TusE is a bacterial sulfurtransferase that helps relay sulfur for tRNA modification. The site examined here combines helices and adjoining loops, with an acidic stretch beside exposed aromatic side chains. The binder is a nanobody (VHH). All structures and binding effects described here are computed, and none has been measured.

Target sequence: MDTGAGQDGATPQLGRHLRLLAGKEIAFDSEDFFWEFDDWSEAAVRELAKEAGLETMTEDHWKVIHFLRDFYAYNGRAPLNNKLKKGTGLSLLELEGLFPGGLKFGARRLAGLPNPKSCG

Starting nanobody: QGQLVESGGGLVQPGGSLRLSCADAGSDFSLYWMAWYRQAPGKERELVARIFRSGSAVYADFVKGRFTISRDNAKSTLYLQMNSLKPEDTAMYYCARFNPRIDPDLEYWGQGTRVTVSA

Modelled complex:
């Protein structure tokens, strides 16, 4: 339940809001990317995935998600598509089809990587 | 702001220990991921360890439990405890900080501190 009292913590103007997932209050940005890389957990992700229509996370889903997380934690940046294909053993078509929202708003979001910059 | 100063390097015998420190003169230390990188002569710079804001850490495979990264947010200081040192650990060691929420394209680096492991 949203704490609705006043305008702190959940105000869209700040681009940061709290959600209750897997029994923890976790911060997200306005597009529902994790605010903090470390607030991520598989339990929270299972709930997020269900909201997006992905009732069950398969081995391929977790392979992609963990590859993205490990690569980002180690390198400080997201892998390019060729590196992702090589690292997961999946074609780009398979990767795009696994996640509601595709690679950007599905896989990257569920992996808890920072919201990618958009040049408008 | 964002100035990082490493210290604690030196000459040590194989099997010995060193503790590296990195002081962050900036006011926002607790907002950053911190990392140690190293670069041996003729080699590419490589991650040694990264510590997140939570205190969780990741380590390069070559560390194999010999090094421990830690942080003290009250002192704005990052540490690397290096045990069971080997000659192949000889390198310049660099402190780095990064936060994609603050500066998504930049990782700031210190000047480095030299570690030499030799008899």
């Amino acid at each position: 339940m949203d704490t609705g009292a006043g305008q702190d913590g959940a105000t869209p103007q700040l681009g940061r809001h709290l959600r209750l997932l897997a029994g923890k209050e976790i911060a997200f940005d306005s597009e529902d990317f994790f605010w903090e890389f470390d607030d991520w957990s598989e339990a929270a992700v299972r709930e997020l995935a269900k909201e997006a229509g992905l009732e069950t996370m398969t081995e391929d889903h977790w392979k992609v998600i963990h590859f993205l997380r490990d690569f980002y934690a180690y390198n400080g940046r997201a892998p390019l598509n060729n590196k992702l294909k090589k690292g997961t053993g999946l074609s780009l078509l398979e990767l795009e089809g696994l996640f509601p929202g595709g690679l950007k708003f599905g896989a990257r979001r569920l992996a808890g990587l920072p919201n990618p910059k958009s040049c408008g | 702001q964002g100035q990082l100063v490493e210290s604690g390097g030196g000459l040590v015998q194989p099997g010995g220990s060193l503790r590296l420190s990195c002081a962050d003169a900036g006011s926002d230390f607790s907002l950053y991921w911190m990392a140690w990188y190293r670069q041996a002569p003729g080699k590419e710079r490589e991650l040694v360890a990264r510590i997140f804001r939570s205190g969780s850490a990741v380590y390069a495979d070559f560390v194999k439990g010999r090094f421990t990264i830690s942080r003290d947010n009250a002192k704005s200081t990052l540490y690397l405890q290096m045990n069971s040192l080997k000659p192949e650990d000889t390198a310049m060691y660099y402190c780095a900080r990064f936060n994609p929420r603050i500066d998504p394209d930049l990782e700031y680096w210190g000047q480095g501190t030299r570690v030499t492991v030799s008899a």

Residues are numbered sequentially along each chain, not by an antibody scheme, and all substitutions are in the binder. Initially, the binder's CDR1 and CDR2 loops face target E36–D38 and Y72–Y74, framework residue L47 rests against target Y74, and CDR3 reaches target D29, W35 and P114.

## Variant 1: R50L

R50, in CDR2, hydrogen-bonds to the backbone of target A73 and Y74. Replacing it with leucine gives a predicted loss against the starting design, which is kept. The variant cannot be placed reliably on the target. Leucine is shorter and has no side-chain donor, so it probably leaves that backbone without a partner.

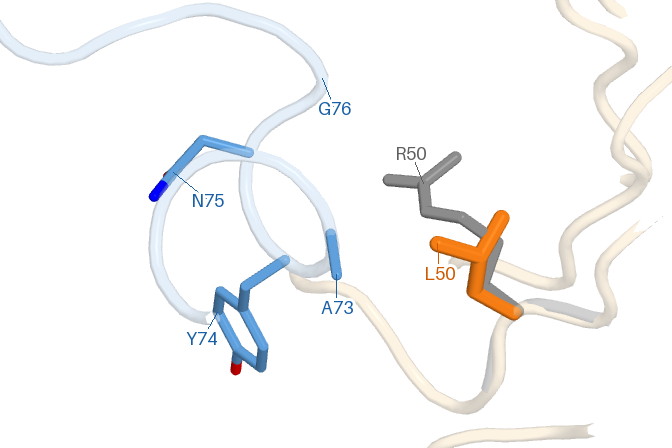
R50L laid onto the earlier pose near target A73–G76, with the old side chain gray, the new one orange and target residues blue. In every panel, a dashed line is a polar contact in that particular model; the text counts only contacts that most of the models share.

## Variant 2: S54Y/F98M/I102F

S54 in CDR2 hydrogen-bonds to target D38. In CDR3, F98 grazes target G76, and I102 has no stable partner. Together the substitutions yield a predicted gain and become the best design so far.

The pose shifts. Y54 lies against target D38 and hydrogen-bonds to D39, M98 settles on target G76, and F102 meets target S118–G120. The backbones of binder P100 and F102 hydrogen-bond to target Y72, and binder W33 gains a hydrogen bond to target D38. The overall fit seems better, but no single substitution can be credited.

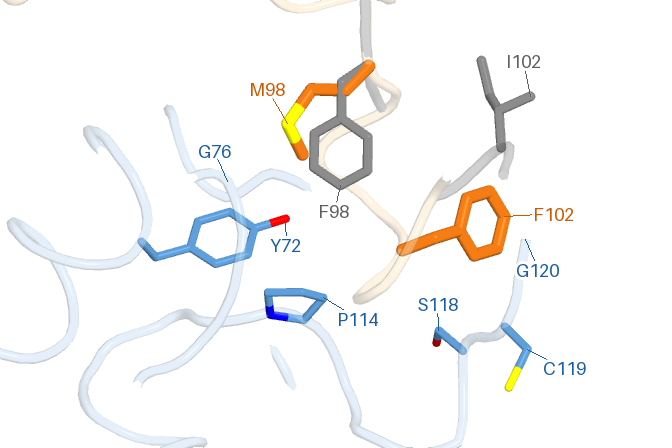
I102F and F98M near target Y72, G76, P114 and S118–G120, with the old binder laid onto the new pose.

## Variant 3: F52Y/Y59F/D103T

In CDR2, F52 contacts target A73 and Y59 brushes target Y74. D103 in CDR3 touches target Y72 and P114, hydrogen-bonds to the A78 backbone and forms a salt bridge with R108. The result is a large predicted loss, with no dependable pose, and the variant is dropped. Removing the charge that pairs with target R108 is a plausible cause, although the aromatic substitutions may contribute.

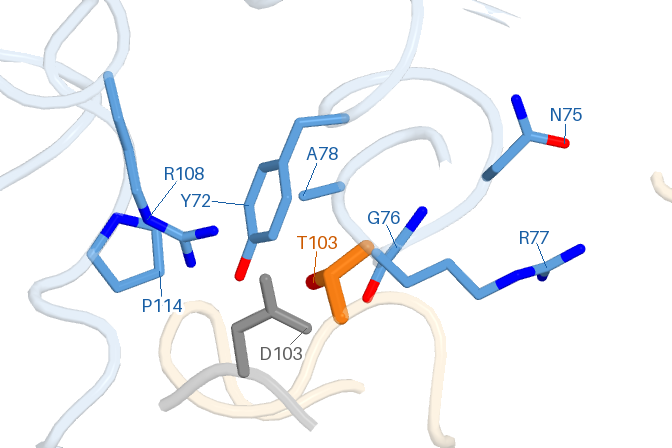
D103T laid onto the earlier pose, near target Y72, A78, R108 and P114.

## Variant 4: F52L/Y54S

F52 sits against target A73, while Y54 contacts target D38 and D39. Making both smaller leaves predicted binding about unchanged, so the best design so far stands.

L52 reaches target F37 as well as A73, and S54 hydrogen-bonds to target D38. Binder V58 and P104 gain contacts, while F102 and D103 lose hydrogen bonds to target Y72 and A78, respectively. These changes may offset one another.

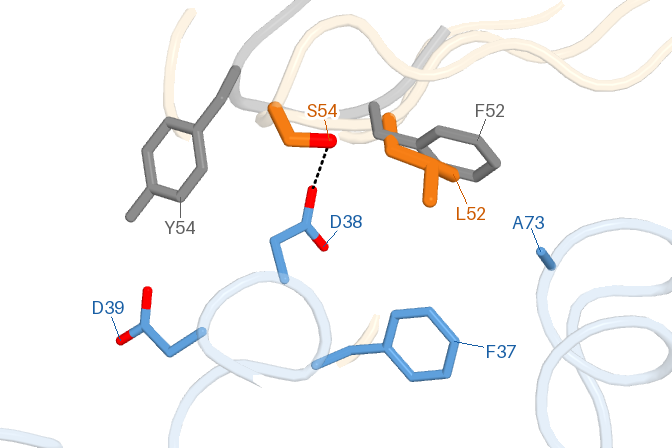
F52L and Y54S with target F37, D38, D39 and A73.

## Variant 5: R50L/F102H/D103M

R50 holds the backbone of target A73 and Y74, F102 lies along target S118–G120, and D103 pairs with target R108. A large predicted loss follows their replacement, and none of the substitutions is kept. No reliable complex emerges. R50L was already unfavorable alone, and losing the salt bridge probably adds to the cost.

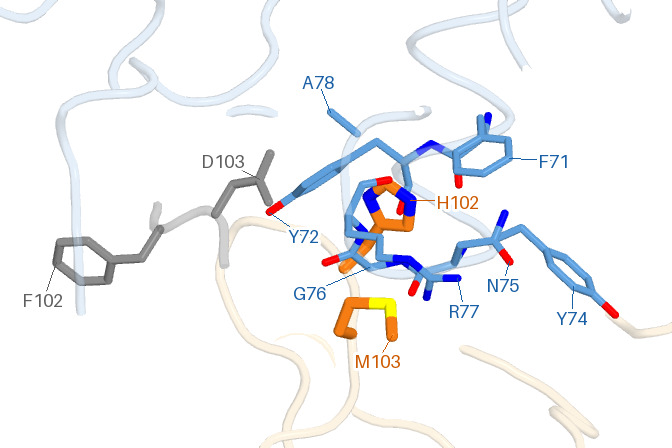
D103M and F102H laid onto the earlier pose, near target F71, Y72 and Y74–A78.

## Variant 6: F102K

The ring of F102 contacts the target's C-terminal S118–G120, and its backbone hydrogen-bonds to target Y72. Lysine here produces a large predicted loss and is rejected.

K102 finds no lasting partner, the pose shifts, and binder W33 and R53 lose their hydrogen bonds to target D38. The original isoleucine also lacked a stable contact, so the problem may be the added positive charge, next to binder R101 and D103, more than the missing ring.

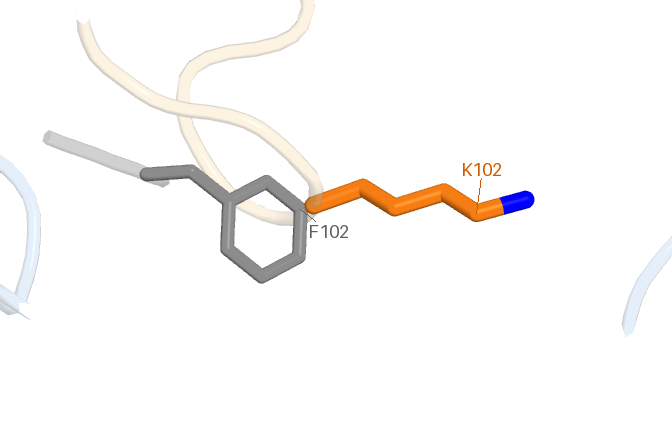
F102K with the old binder laid onto the new pose and no target residue close enough to draw.

## Variant 7: R50L/Y54A/R101V

R50 bonds to the target backbone at A73 and Y74, Y54 engages target D38 and D39, and R101 in CDR3 rests on target W35 and hydrogen-bonds to its backbone. This variant is discarded after a large predicted loss.

The nanobody adopts a different pose, with A54 at target H66, V101 at target Y74 and L50 lacking a steady partner. Removing polar groups across the interface probably takes away what sets its orientation.

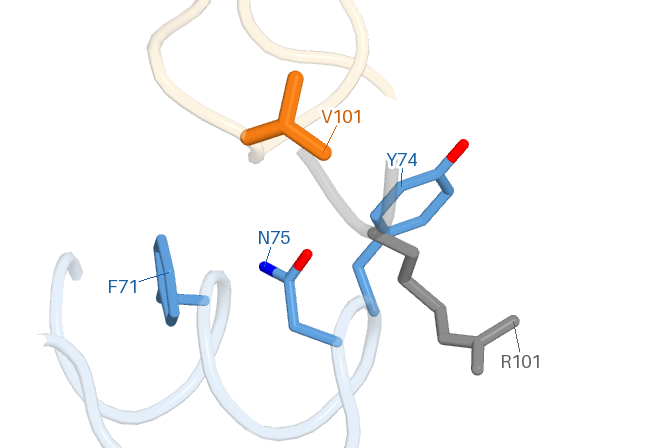
R101V near target F71, Y74 and N75, with the old binder laid onto the new pose.

## Variant 8: R53K

R53 in CDR2 forms a salt bridge with target E36, touches target D38 and hydrogen-bonds to it through its own backbone. Lysine brings a predicted gain and is carried forward.

K53 retains all these interactions, and binder W33 now also leans against target D38. The slimmer cation may let this acidic region fit more closely, though such similar contacts explain little of the gain.

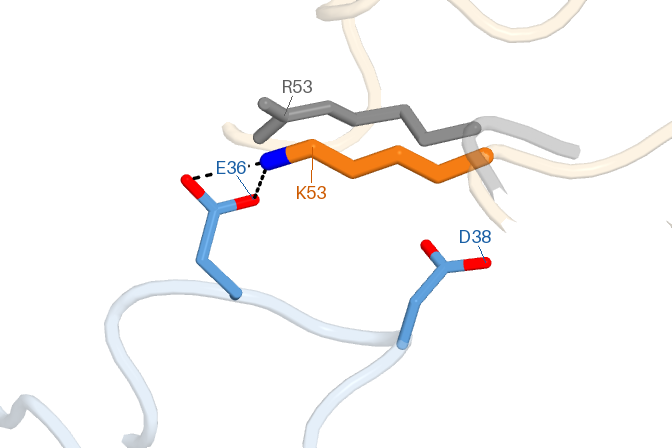
R53K with target E36 and D38.

## Variant 9: W33N/F52K/P104Q

W33 in CDR1 nestles among target F37, D38, Y72 and A73 and hydrogen-bonds to D38. F52 adjoins target A73, and P104 in CDR3 skims target G76. The combination incurs a large predicted loss and is set aside. Its binding geometry is uncertain. Polar residues in place of both aromatic rings probably dismantle the nonpolar center of the interface, although the individual effects are not separated.

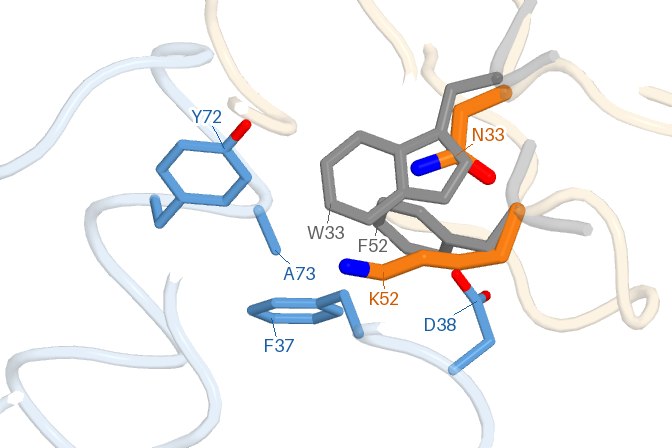
W33N and F52K laid onto the earlier pose, near target F37, D38, Y72 and A73.

## Variant 10: F52L/F102I

F52 touches target A73, and F102 contacts target Y72 and S118–G120. Exchanging both rings for branched aliphatic side chains gives a predicted gain, making this the best design so far.

L52 keeps the contact with target A73, and binder V58 joins it there. I102, the starting residue restored, only brushes target Y72, so the contacts F102 made with the target's tail appear dispensable. Leucine may fit more comfortably beside target A73, but neither substitution is tested alone.

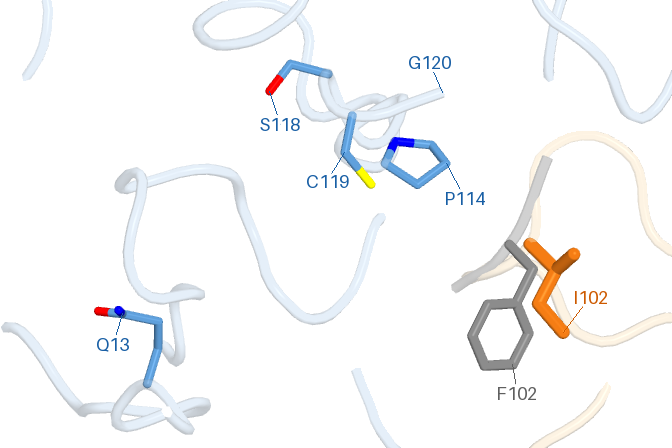
F102I with target Q13, P114 and S118–G120.

## Variant 11: Y54H/Y59D/P100N

Y54 contacts target D38 and D39, Y59 lightly touches target Y74, and the P100 backbone hydrogen-bonds to target Y72. The predicted loss is large, and the variant is not retained. No pose can be assigned with confidence. Replacing proline may loosen CDR3, and a new aspartate may be unwelcome near an acidic site, but the cause is unresolved.

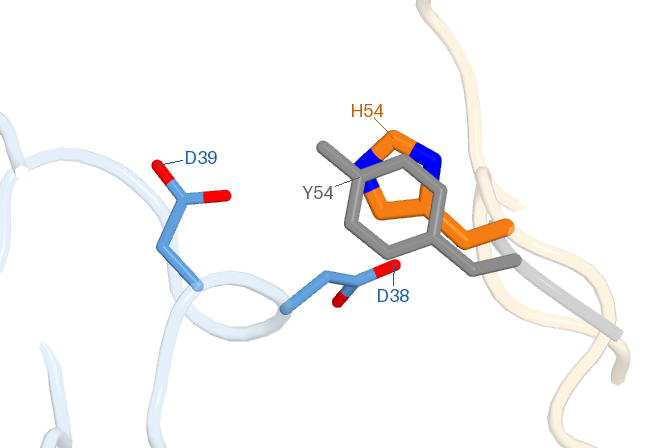
Y54H with target D38 and D39.

## Variant 12: R101K

R101 lies against target W35 and hydrogen-bonds to its backbone. Lysine preserves the charge yet causes a large predicted loss, so arginine stays.

K101 makes the same kinds of contact with target W35, but binder D103 loses its contacts with target Y72 and R77 and its hydrogen bond to the A78 backbone. Arginine's longer reach and flat guanidinium group may hold CDR3 in a shape that positions D103.

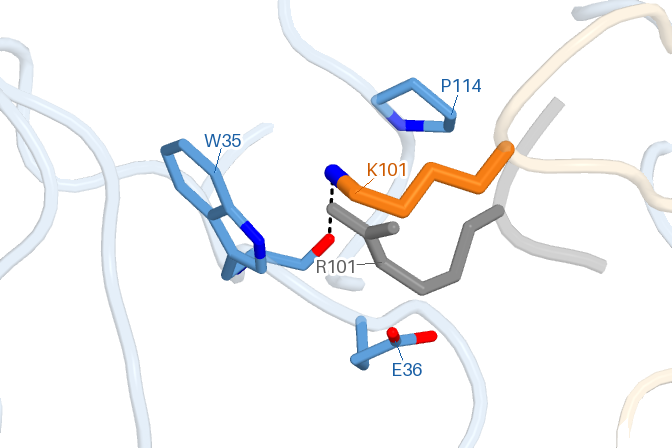
R101K with target W35, E36 and P114.

## Variant 13: Y54H/R101M/D103Y

Y54 hydrogen-bonds to target D39 and R101 to the target W35 backbone, while D103 engages target A78 and R108. These substitutions lead to a large predicted loss and are dropped.

H54 still touches target D38, M101 spreads over target W35–F37 and P114, and Y103 contacts target Y72, R77 and P114, with a backbone hydrogen bond to C119. The salt bridge and the former side-chain hydrogen bonds are gone, however. Broader packing apparently cannot replace them.

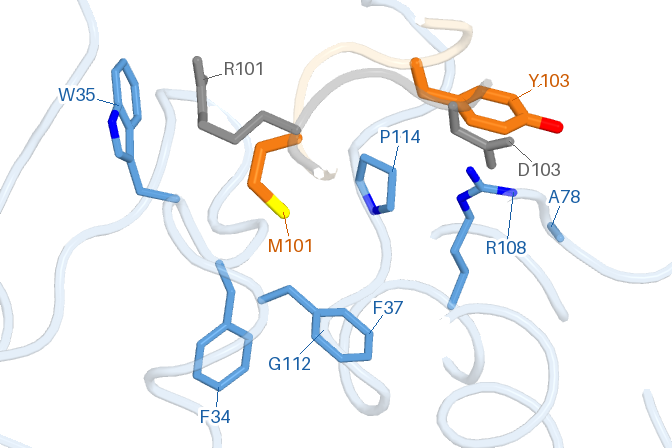
D103Y and R101M with target W35, F37, A78, R108 and P114.

## Variant 14: R50Y

R50 donates hydrogen bonds to the backbone of target A73 and Y74. With tyrosine there is a large predicted loss and no trustworthy pose, so R50 remains. Together with R50L, this suggests that neither nonpolar bulk nor a hydroxyl can stand in for a flexible, positively charged donor facing backbone carbonyls at a helix end.

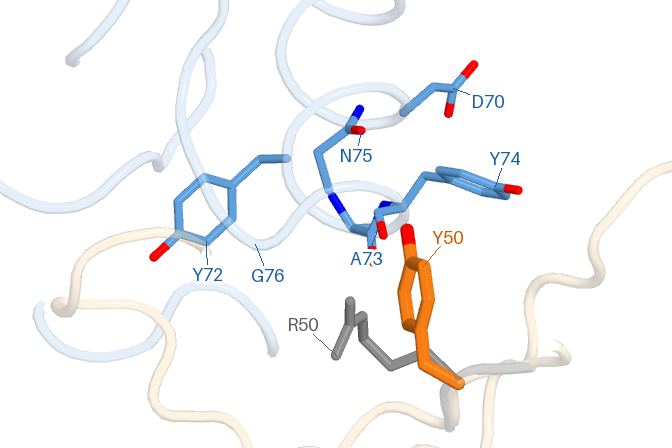
R50Y laid onto the earlier pose, near target D70 and Y72–G76.

## Variant 15: W33Y

W33 bridges target F37, D38, Y72 and A73. Tyrosine results in a large predicted loss and is not adopted. The variant has no well-defined placement. An aromatic ring alone seems insufficient: the larger indole probably spans both target segments while directing its NH toward target D38.

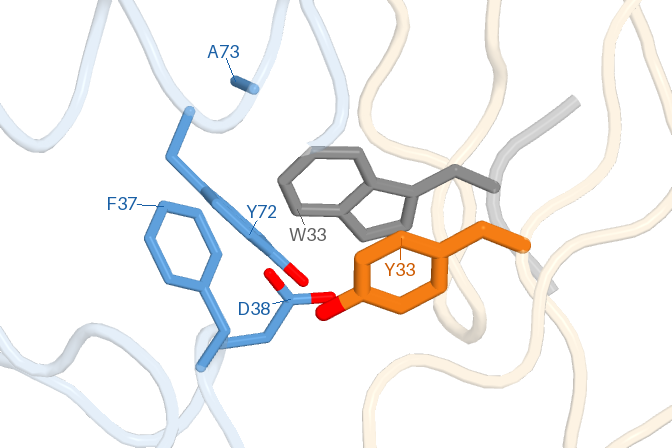
W33Y with target F37, D38, Y72 and A73.

## Variant 16: Y59N

Y59 makes only glancing contact with target Y74. Predicted binding is essentially level with asparagine, and the best design so far is kept. N59 is just as marginal a neighbor of target Y74, suggesting that this side chain contributes little to the interface.

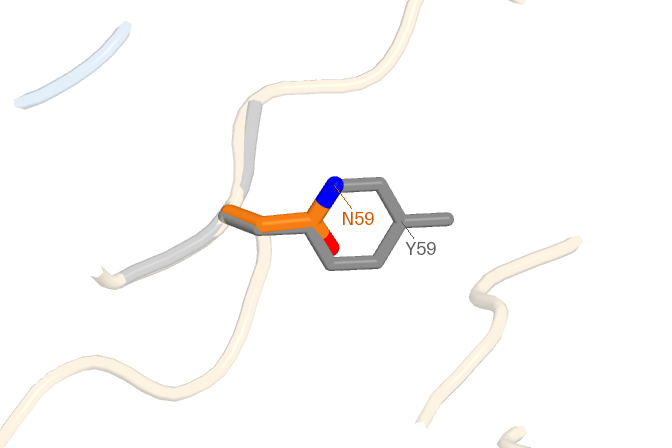
Y59N with the old binder laid onto the new pose and no target residue near enough to draw.

## Variant 17: L52F/Y54S/M98R

L52 contacts target A73, Y54 meets target D38 and D39, and M98 covers target G76. The outcome is a large predicted loss with no credible pose, and the variant is rejected. F52 and S54 coexisted in the starting complex, so suspicion falls on M98R, which may put a positive charge close to target R77. Its effect is not isolated.

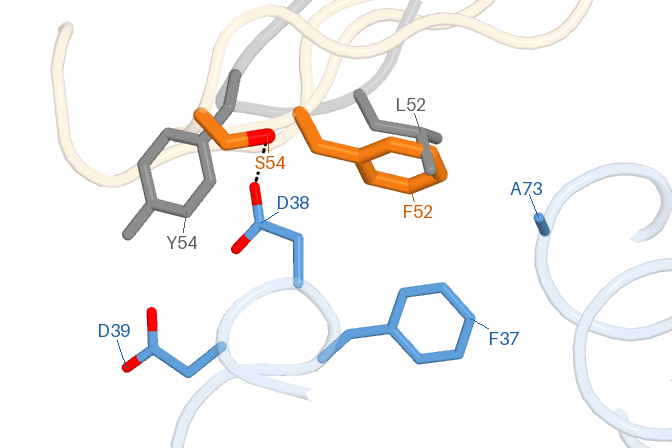
L52F and Y54S with target F37, D38, D39 and A73.

## The resulting design

The best design overall is variant 10, which carries F52L/R53K/S54Y/F98M. It shows a large predicted gain over the start, and its interface is modelled with confidence.

Final sequence: QGQLVESGGGLVQPGGSLRLSCADAGSDFSLYWMAWYRQAPGKERELVARILKYGSAVYADFVKGRFTISRDNAKSTLYLQMNSLKPEDTAMYYCARMNPRIDPDLEYWGQGTRVTVSA

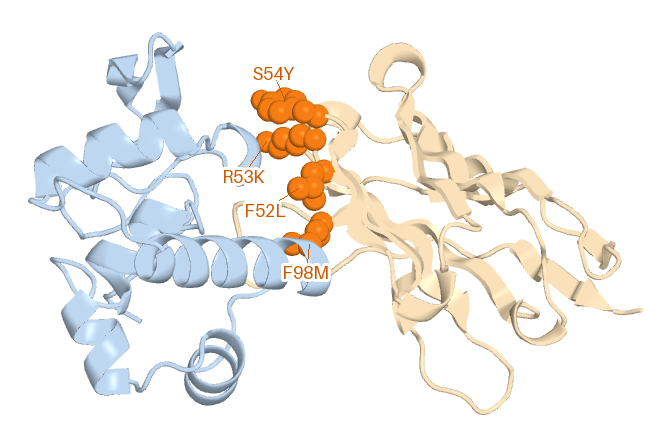
The whole final complex, with the target pale blue, the binder pale orange and side chains that differ from the start as orange spheres.

## What the target favors

The predictions favor a binder anchored by W33, R50 and R101, each of which gives a predicted loss when replaced alone. Tryptophan at 33 spans target F37, D38, Y72 and A73. Arginine at 50 bonds to the target backbone at A73 and Y74, and arginine at 101 engages target W35. Aspartate at 103, facing target R108 and the A78 backbone, also appears important, although it is changed only in combinations.

Around these anchors, lysine is favored over arginine at binder position 53, opposite target E36. With less certainty, the predictions support leucine at 52 against target A73, tyrosine at 54 beside target D38 and D39, and methionine at 98 over target G76. Binder position 102 accepts isoleucine or phenylalanine, and position 59 accepts tyrosine or asparagine.

The predictions argue against a smaller side chain at 33, lysine at 102 and possibly arginine at 98, and against trading polar anchors for more nonpolar contact. Conserving charge is no guarantee either: arginine to lysine is a predicted gain at 53 but a large predicted loss at 101.